# Side chains at the interface: a minibinder for an ESAT-6-like protein

The starting design was a 93-residue minibinder that laid its second and third helices along a largely helical ESAT-6-like protein from Bacillales.

Target sequence: MAQHIDAKPEELRGSADRYMKASENTESVIGDLDTEKGFLLDSWKGAAQEAFVSQYEELRPSFVQMKELAAQISEQLRQSANAIEENDANIASRIRG

Starting binder sequence: GDEFELAEFLIEELIDPIEEIMERNPDGPESEQEIFKILIKVLRKLLKILKDAKDEDDKRFKKFLKRMARKFIKMFREFIEIIADDARAAESD

All structures and binding changes described here are computed predictions, not experimental observations.

Helix 2 of the binder ran along the target from Q55 to I73, presenting I35, I38, V42 and I49. Helix 3 set F61, F64, M68, F72, M75 and F79 against a mostly hydrophobic strip that included the target's W44, F52, L33, F63 and M66. Alongside, binder R67, K71 and D85 formed salt bridges with target E36, D32 and R18, respectively.

Mutations are numbered on the binder. Each variant was built on and compared with the reference, the best design up to that point.

## I38->R

I38->R made a poorer predicted binder and was dropped. The isoleucine had rested against target S62, Q65 and M66, whereas the arginine variant could not be placed reliably. A long, charged side chain probably suited this close-fitting site less well than a compact hydrophobic one.

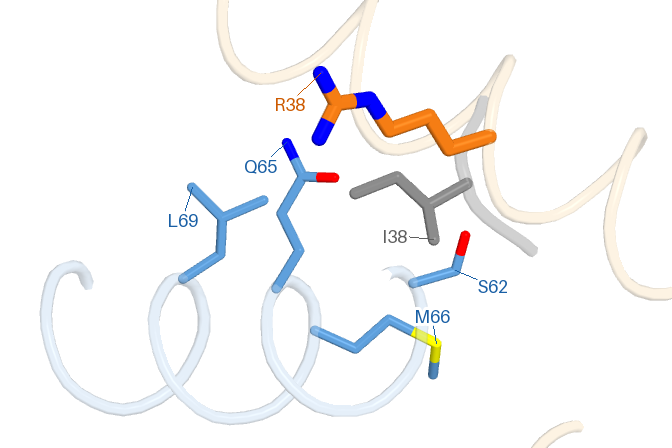
I38->R laid onto the earlier design's pose near target S62, Q65, M66 and L69, with the old side chain gray, the new one orange and target residues blue. Throughout, dashed lines are the polar contacts of just the one model drawn; the discussion ignores those that don't recur across predictions.

## G28->A/E81->M/A87->G

This combination left predicted binding essentially unchanged and was not kept. Binder G28 and E81 had only grazed target Q3 and R18, and none of the new residues held a lasting contact. Binder S31 gained a hydrogen bond to target Q76, while binder E32 lost its bond to target Y19.

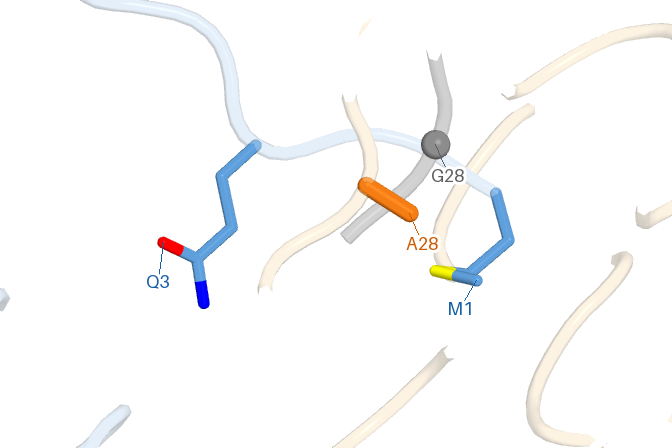
G28->A beside target M1 and Q3.

## E56->M/F64->I

With E56->M/F64->I the modelled interaction got weaker, and the reference stood. Binder E56 had touched target A48, and F64 had covered target E36, L40 and F52. The variant's placement was too uncertain to show new contacts, so the cost could not be traced to either mutation.

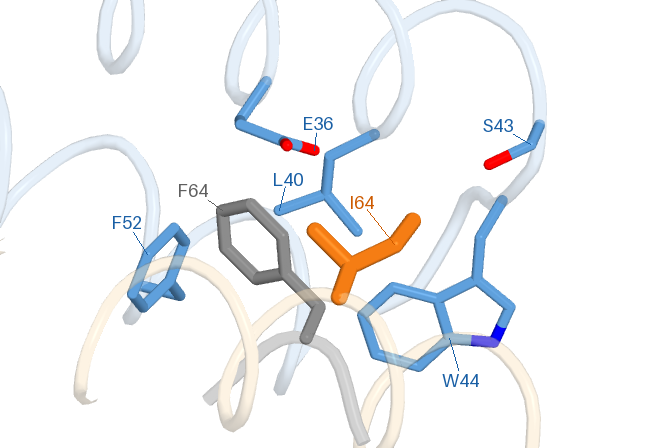
F64->I among target E36, L40, S43, W44 and F52.

## M75->L

M75->L was predicted to boost binding greatly and became the reference. The methionine in helix 3 had reached target T26, V29 and F63, while leucine settled against N25 and T26. Farther along, binder F64 picked up target L33 and binder M68 lost target F52.

Leucine is hydrophobic like methionine but shorter and less flexible, and it may have let the helix seat more comfortably. The contacts alone did not explain so large a gain.

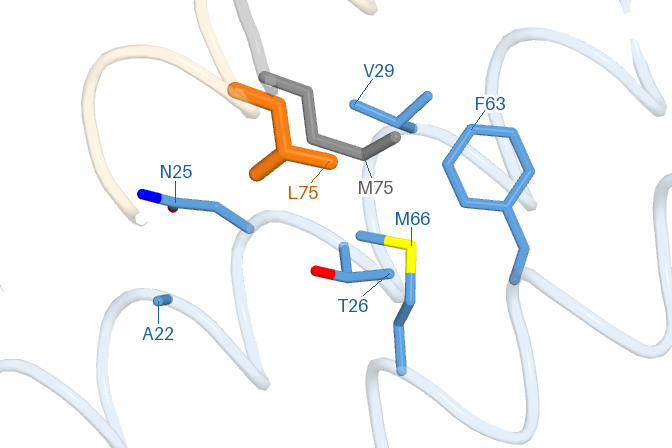
M75->L among target A22, N25, T26, V29, F63 and M66.

## I82->V

I82->V produced a much poorer predicted binder and was discarded. Valine, one methylene smaller, still lay against target R18 and Y19, but the neighboring salt bridge from binder D85 to R18 disappeared. New contacts by binder M68, K71 and F76 did not compensate. In this background, the larger side chain may have helped steady that end of helix 3.

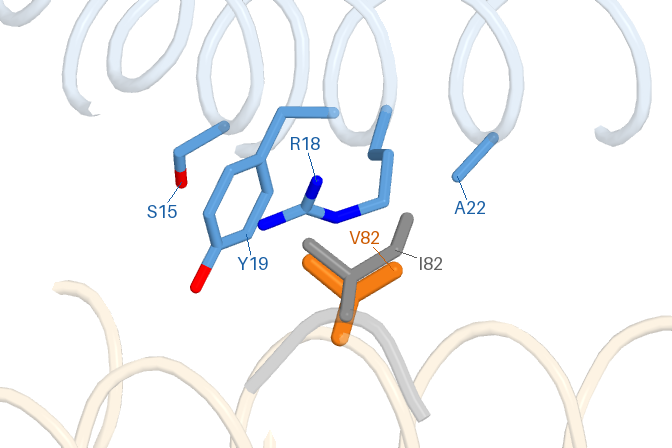
I82->V near target S15, R18, Y19 and A22.

## F72->E/I82->V

The modelled interaction got far weaker with F72->E/I82->V, which was also set aside. Binder F72 had filled a hydrophobic patch formed by target V29, L33, L59 and F63, of which glutamate kept only F63. Burying a carboxylate there should be costly, but I82->V had already done badly alone, so the glutamate's share was unclear. The bridge from binder D85 to target R18 was again lost.

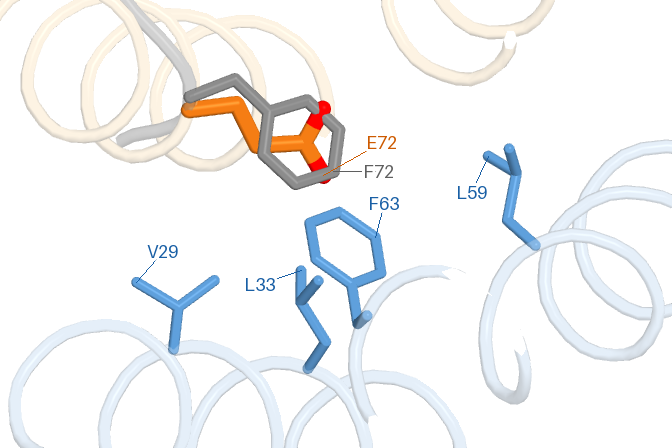
F72->E facing target V29, L33, L59 and F63.

## E56->A/E78->D

E56->A/E78->D was predicted to diminish binding sharply, leaving the reference in place. Alanine at 56 scarcely reached target A48. Binder E78 had leaned on target A22 and hydrogen-bonded to N25, whereas aspartate merely brushed N25. It retained the charge but apparently lacked the reach.

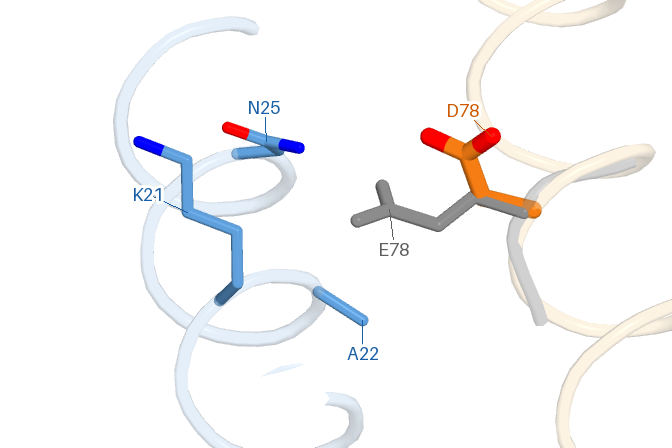
E78->D near target K21, A22 and N25.

## I49->V/E78->D

I49->V/E78->D was a much poorer predicted binder and was not retained. Valine at 49 preserved the contact with target Q55, while D78 again lost target A22 and the hydrogen bond to N25. The repeated loss pointed toward the shortened acid, although that mutation was not tested alone.

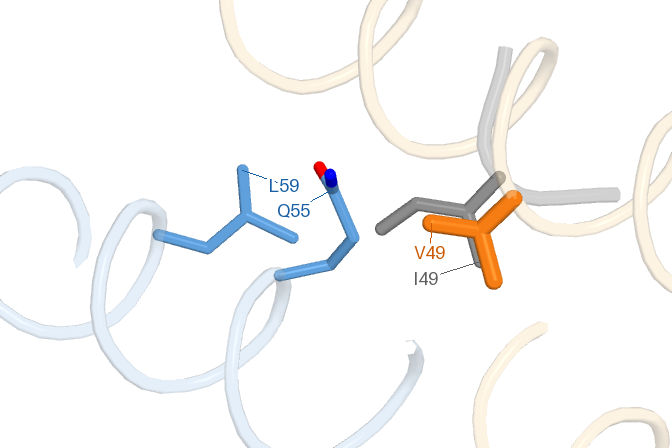
I49->V beside target Q55 and L59.

## E34->W/R60->L

E34->W/R60->L weakened the modelled interaction and was dropped. Binder E34 had lain against target L69, which the bulkier tryptophan hardly met. Binder R60 had donated a hydrogen bond to the backbone of target S43, something a leucine side chain cannot do. Neither hydrophobic replacement found a useful surface in exchange.

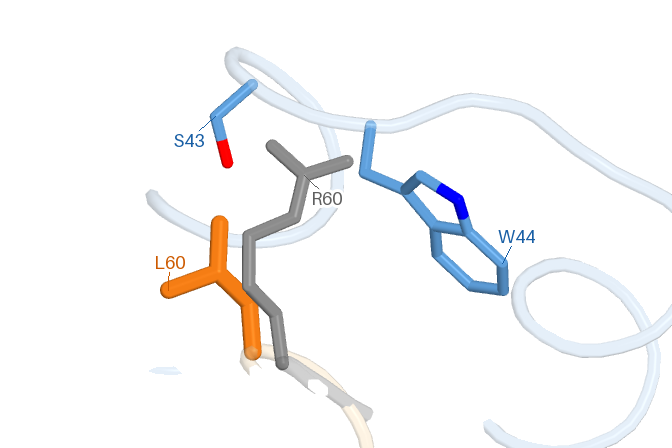
R60->L near target S43 and W44.

## I35->L/D86->H

I35->L/D86->H was a better predicted binder and took over as the reference. Leucine at 35 kept target L69 and I73 but gave up A70. Binder D86 had hydrogen-bonded to target S15, while histidine made only glancing contact with S15 and L77.

Elsewhere, binder D52 gained a hydrogen bond to target Q55 and binder M68 regained target F52. The mutated residues' own contacts did not explain the improvement, which may have come from a subtle adjustment along the helices.

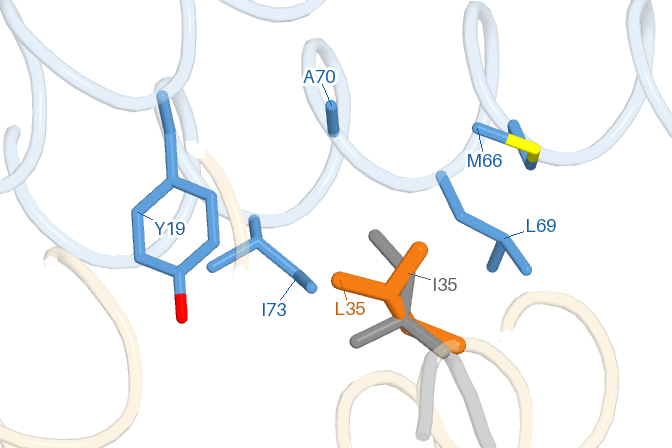
I35->L among target Y19, M66, L69, A70 and I73.

## V42->I/K66->L/F79->I

Together these mutations were predicted to diminish binding, so they were not carried forward. Isoleucine at 42 met the same target residues as valine (L59, S62, F63 and M66), and binder position 66 stayed clear of the target. Binder F79 had spanned target A22, M66 and A70, but isoleucine fell short of A70.

The hydrogen bond from binder D52 to target Q55 also vanished. Loss of the aromatic ring was a plausible cause, though it was not isolated.

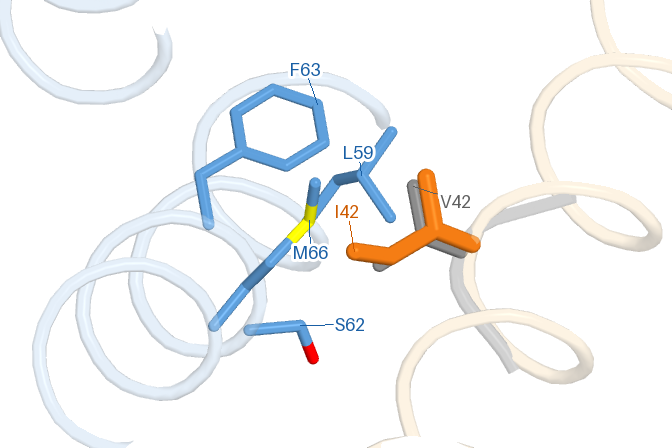
V42->I against target L59, S62, F63 and M66.

## L35->P/R60->T

L35->P/R60->T made the modelled interaction much weaker and was discarded. Proline still touched target L69 and I73, but the binder shifted, with its E34 leaving target L69 and its I38 leaving target M66. Proline lacks the backbone hydrogen that a helix needs and may have distorted helix 2. Threonine at 60 also lost the arginine's contact, which in this reference was with target F39.

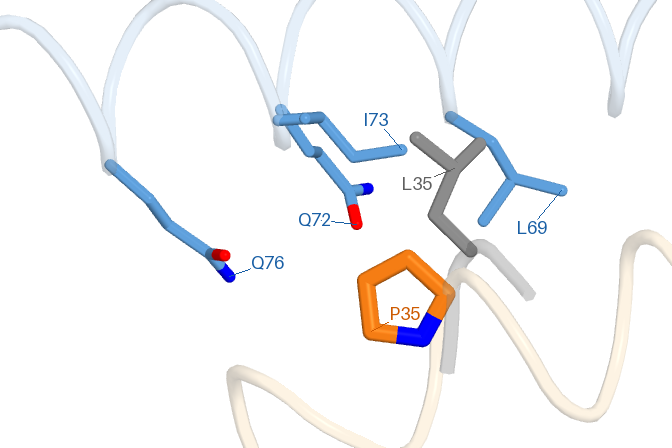
L35->P near target L69, Q72, I73 and Q76, with the old binder laid onto the new pose.

## E32->L/F79->Y/A89->I

The modelled interaction got stronger with E32->L/F79->Y/A89->I, which became the reference. Position 32 remained marginal, with leucine only skimming target Y19 and I73. Tyrosine at 79 kept the ring's contacts with target A22, M66 and A70 and added a hydrogen bond to T26, a good match for a hydrophobic site with a polar rim.

Binder A89 had made no regular contact, but I89 lay against target K8 and E11 and formed a backbone hydrogen bond with K8. Binder E81 also gained a salt bridge to target R18, and binder H86 a hydrogen bond to target Y19. Both Y79 and I89 were plausible contributors, though the credit could not be divided.

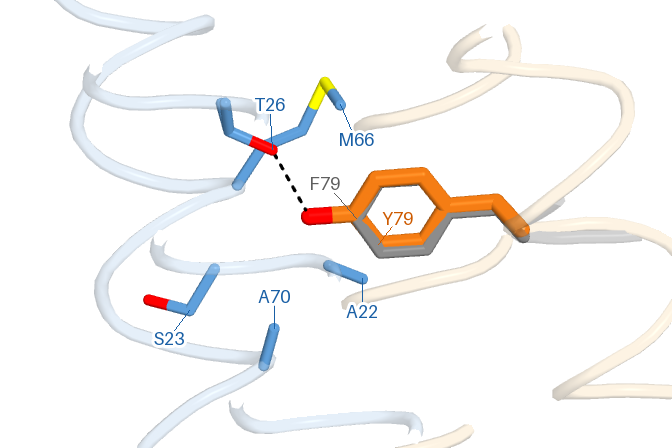
F79->Y among target A22, S23, T26, M66 and A70.

## V42->I/I82->V

V42->I/I82->V was about as good a predicted binder as the reference, which stayed. Isoleucine at 42 added target F63 to valine's contacts with L59, S62 and M66, and V82 kept target R18 and Y19. Extra hydrophobic contact was perhaps offset by lost hydrogen bonds from binder K45 and D52 to target E58 and Q55, respectively.

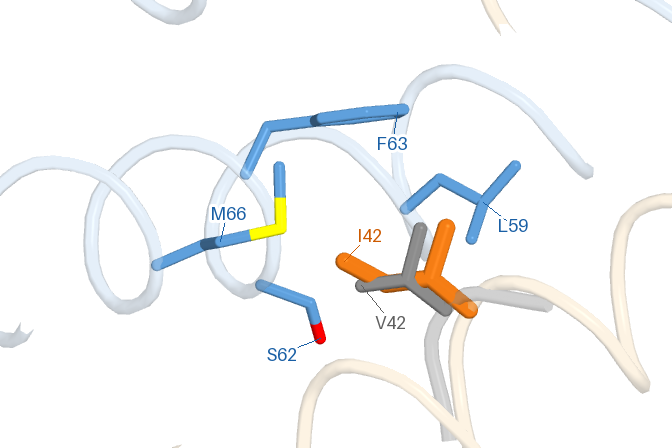
V42->I beside target L59, S62, F63 and M66.

## V42->I/K45->G

Predicted binding held steady with V42->I/K45->G, and the reference was unchanged. Binder I42 gained target F63 but lost L59. Binder K45 had lain across target L59 and hydrogen-bonded to the backbone of E58, while glycine left only a faint contact with L59. The lysine's interactions therefore seemed dispensable, at least alongside I42.

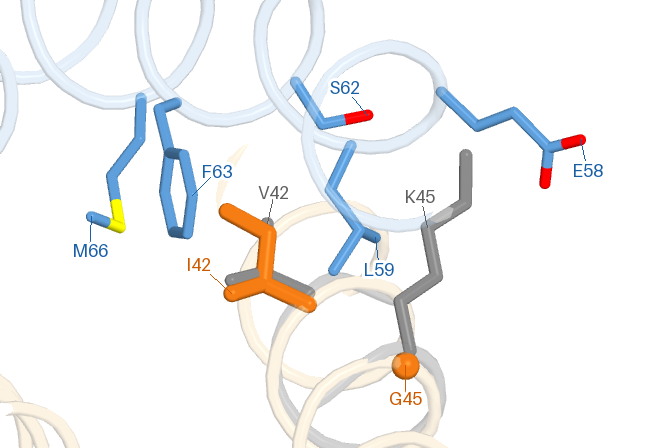
V42->I/K45->G near target E58, L59, S62, F63 and M66.

## F64->V/I82->V

F64->V/I82->V neither strengthened nor weakened the modelled interaction appreciably and was not adopted. Valine at 64 kept target E36 and L40 but lost the ring's reach to L33 and F52, while V82 held its usual partners. Binder L46 picked up target L59, and binder F72 and L75 reached target V29, possibly compensating. This design evidently did not need an aromatic residue at 64.

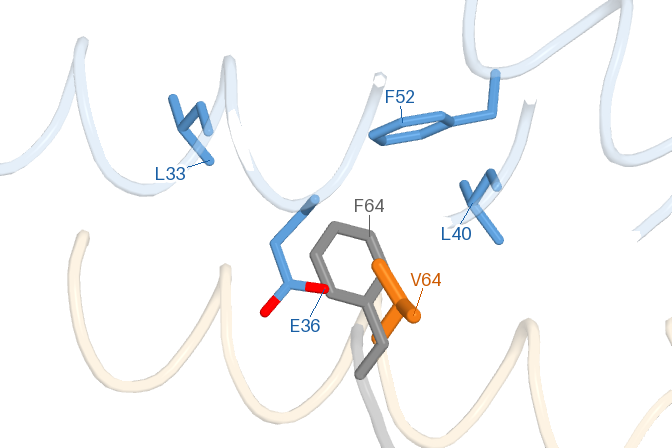
F64->V near target L33, E36, L40 and F52.

## I82->V

I82->V alone made no real difference to predicted binding, and the reference remained. Valine again touched target R18 and Y19. The same mutation had been very costly earlier, but this reference had further attachments nearby through binder E81, H86 and I89. These may have made that end of helix 3 less dependent on position 82.

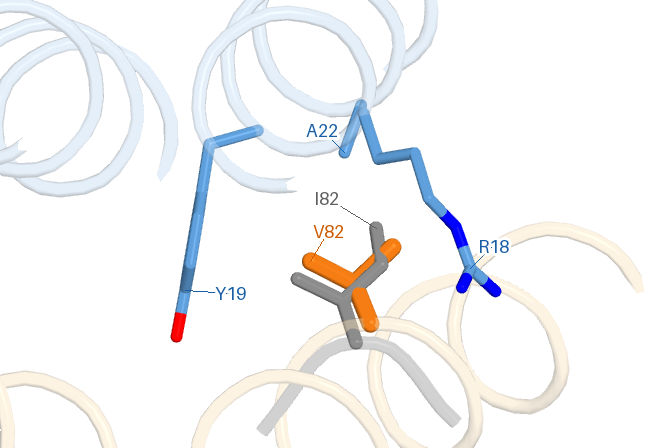
I82->V against target R18, Y19 and A22.

## The final design

The best design carried E32->L/I35->L/M75->L/F79->Y/D86->H/A89->I. It was a far better predicted binder than the start, with a confidently modelled interface.

Final binder sequence: GDEFELAEFLIEELIDPIEEIMERNPDGPESLQELFKILIKVLRKLLKILKDAKDEDDKRFKKFLKRMARKFIKLFREYIEIIADHARIAESD

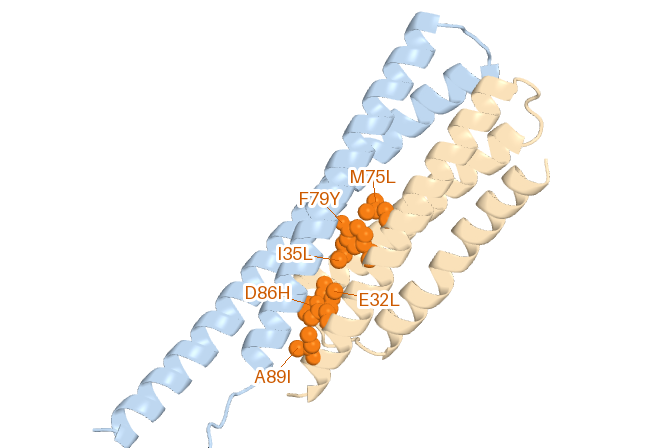
The whole final complex, with the target pale blue, the binder pale orange and side chains that differ from the start shown as orange spheres.

## What this target wants from a binder

The predictions favored a hydrophobic core shared between the helices. On helix 2, binder L35, I38 and V42 covered the target from L59 to I73, with isoleucine also tolerated at 42. On helix 3, binder F61, M68 and F72 covered target W44, F52, L33 and F63. Leucine at 75, against target N25 and T26, was the clearest single gain, and tyrosine at 79 combined a large ring with a hydrogen bond to T26.

Around that core, the favored design used polar side chains with enough reach: binder E78 for target N25, R67 and K71 for target E36 and D32, and E81 and D85 for target R18. Binder H86 and I89 extended the interface to target L77, K8 and E11. Isoleucine was the safer choice at 82, where valine was tolerated only in the later background.

The predictions argued against arginine at 38 and, less directly because other mutations came with them, against glutamate at 72, proline at 35, aspartate at 78, isoleucine at 79 and replacing R60 with a short side chain.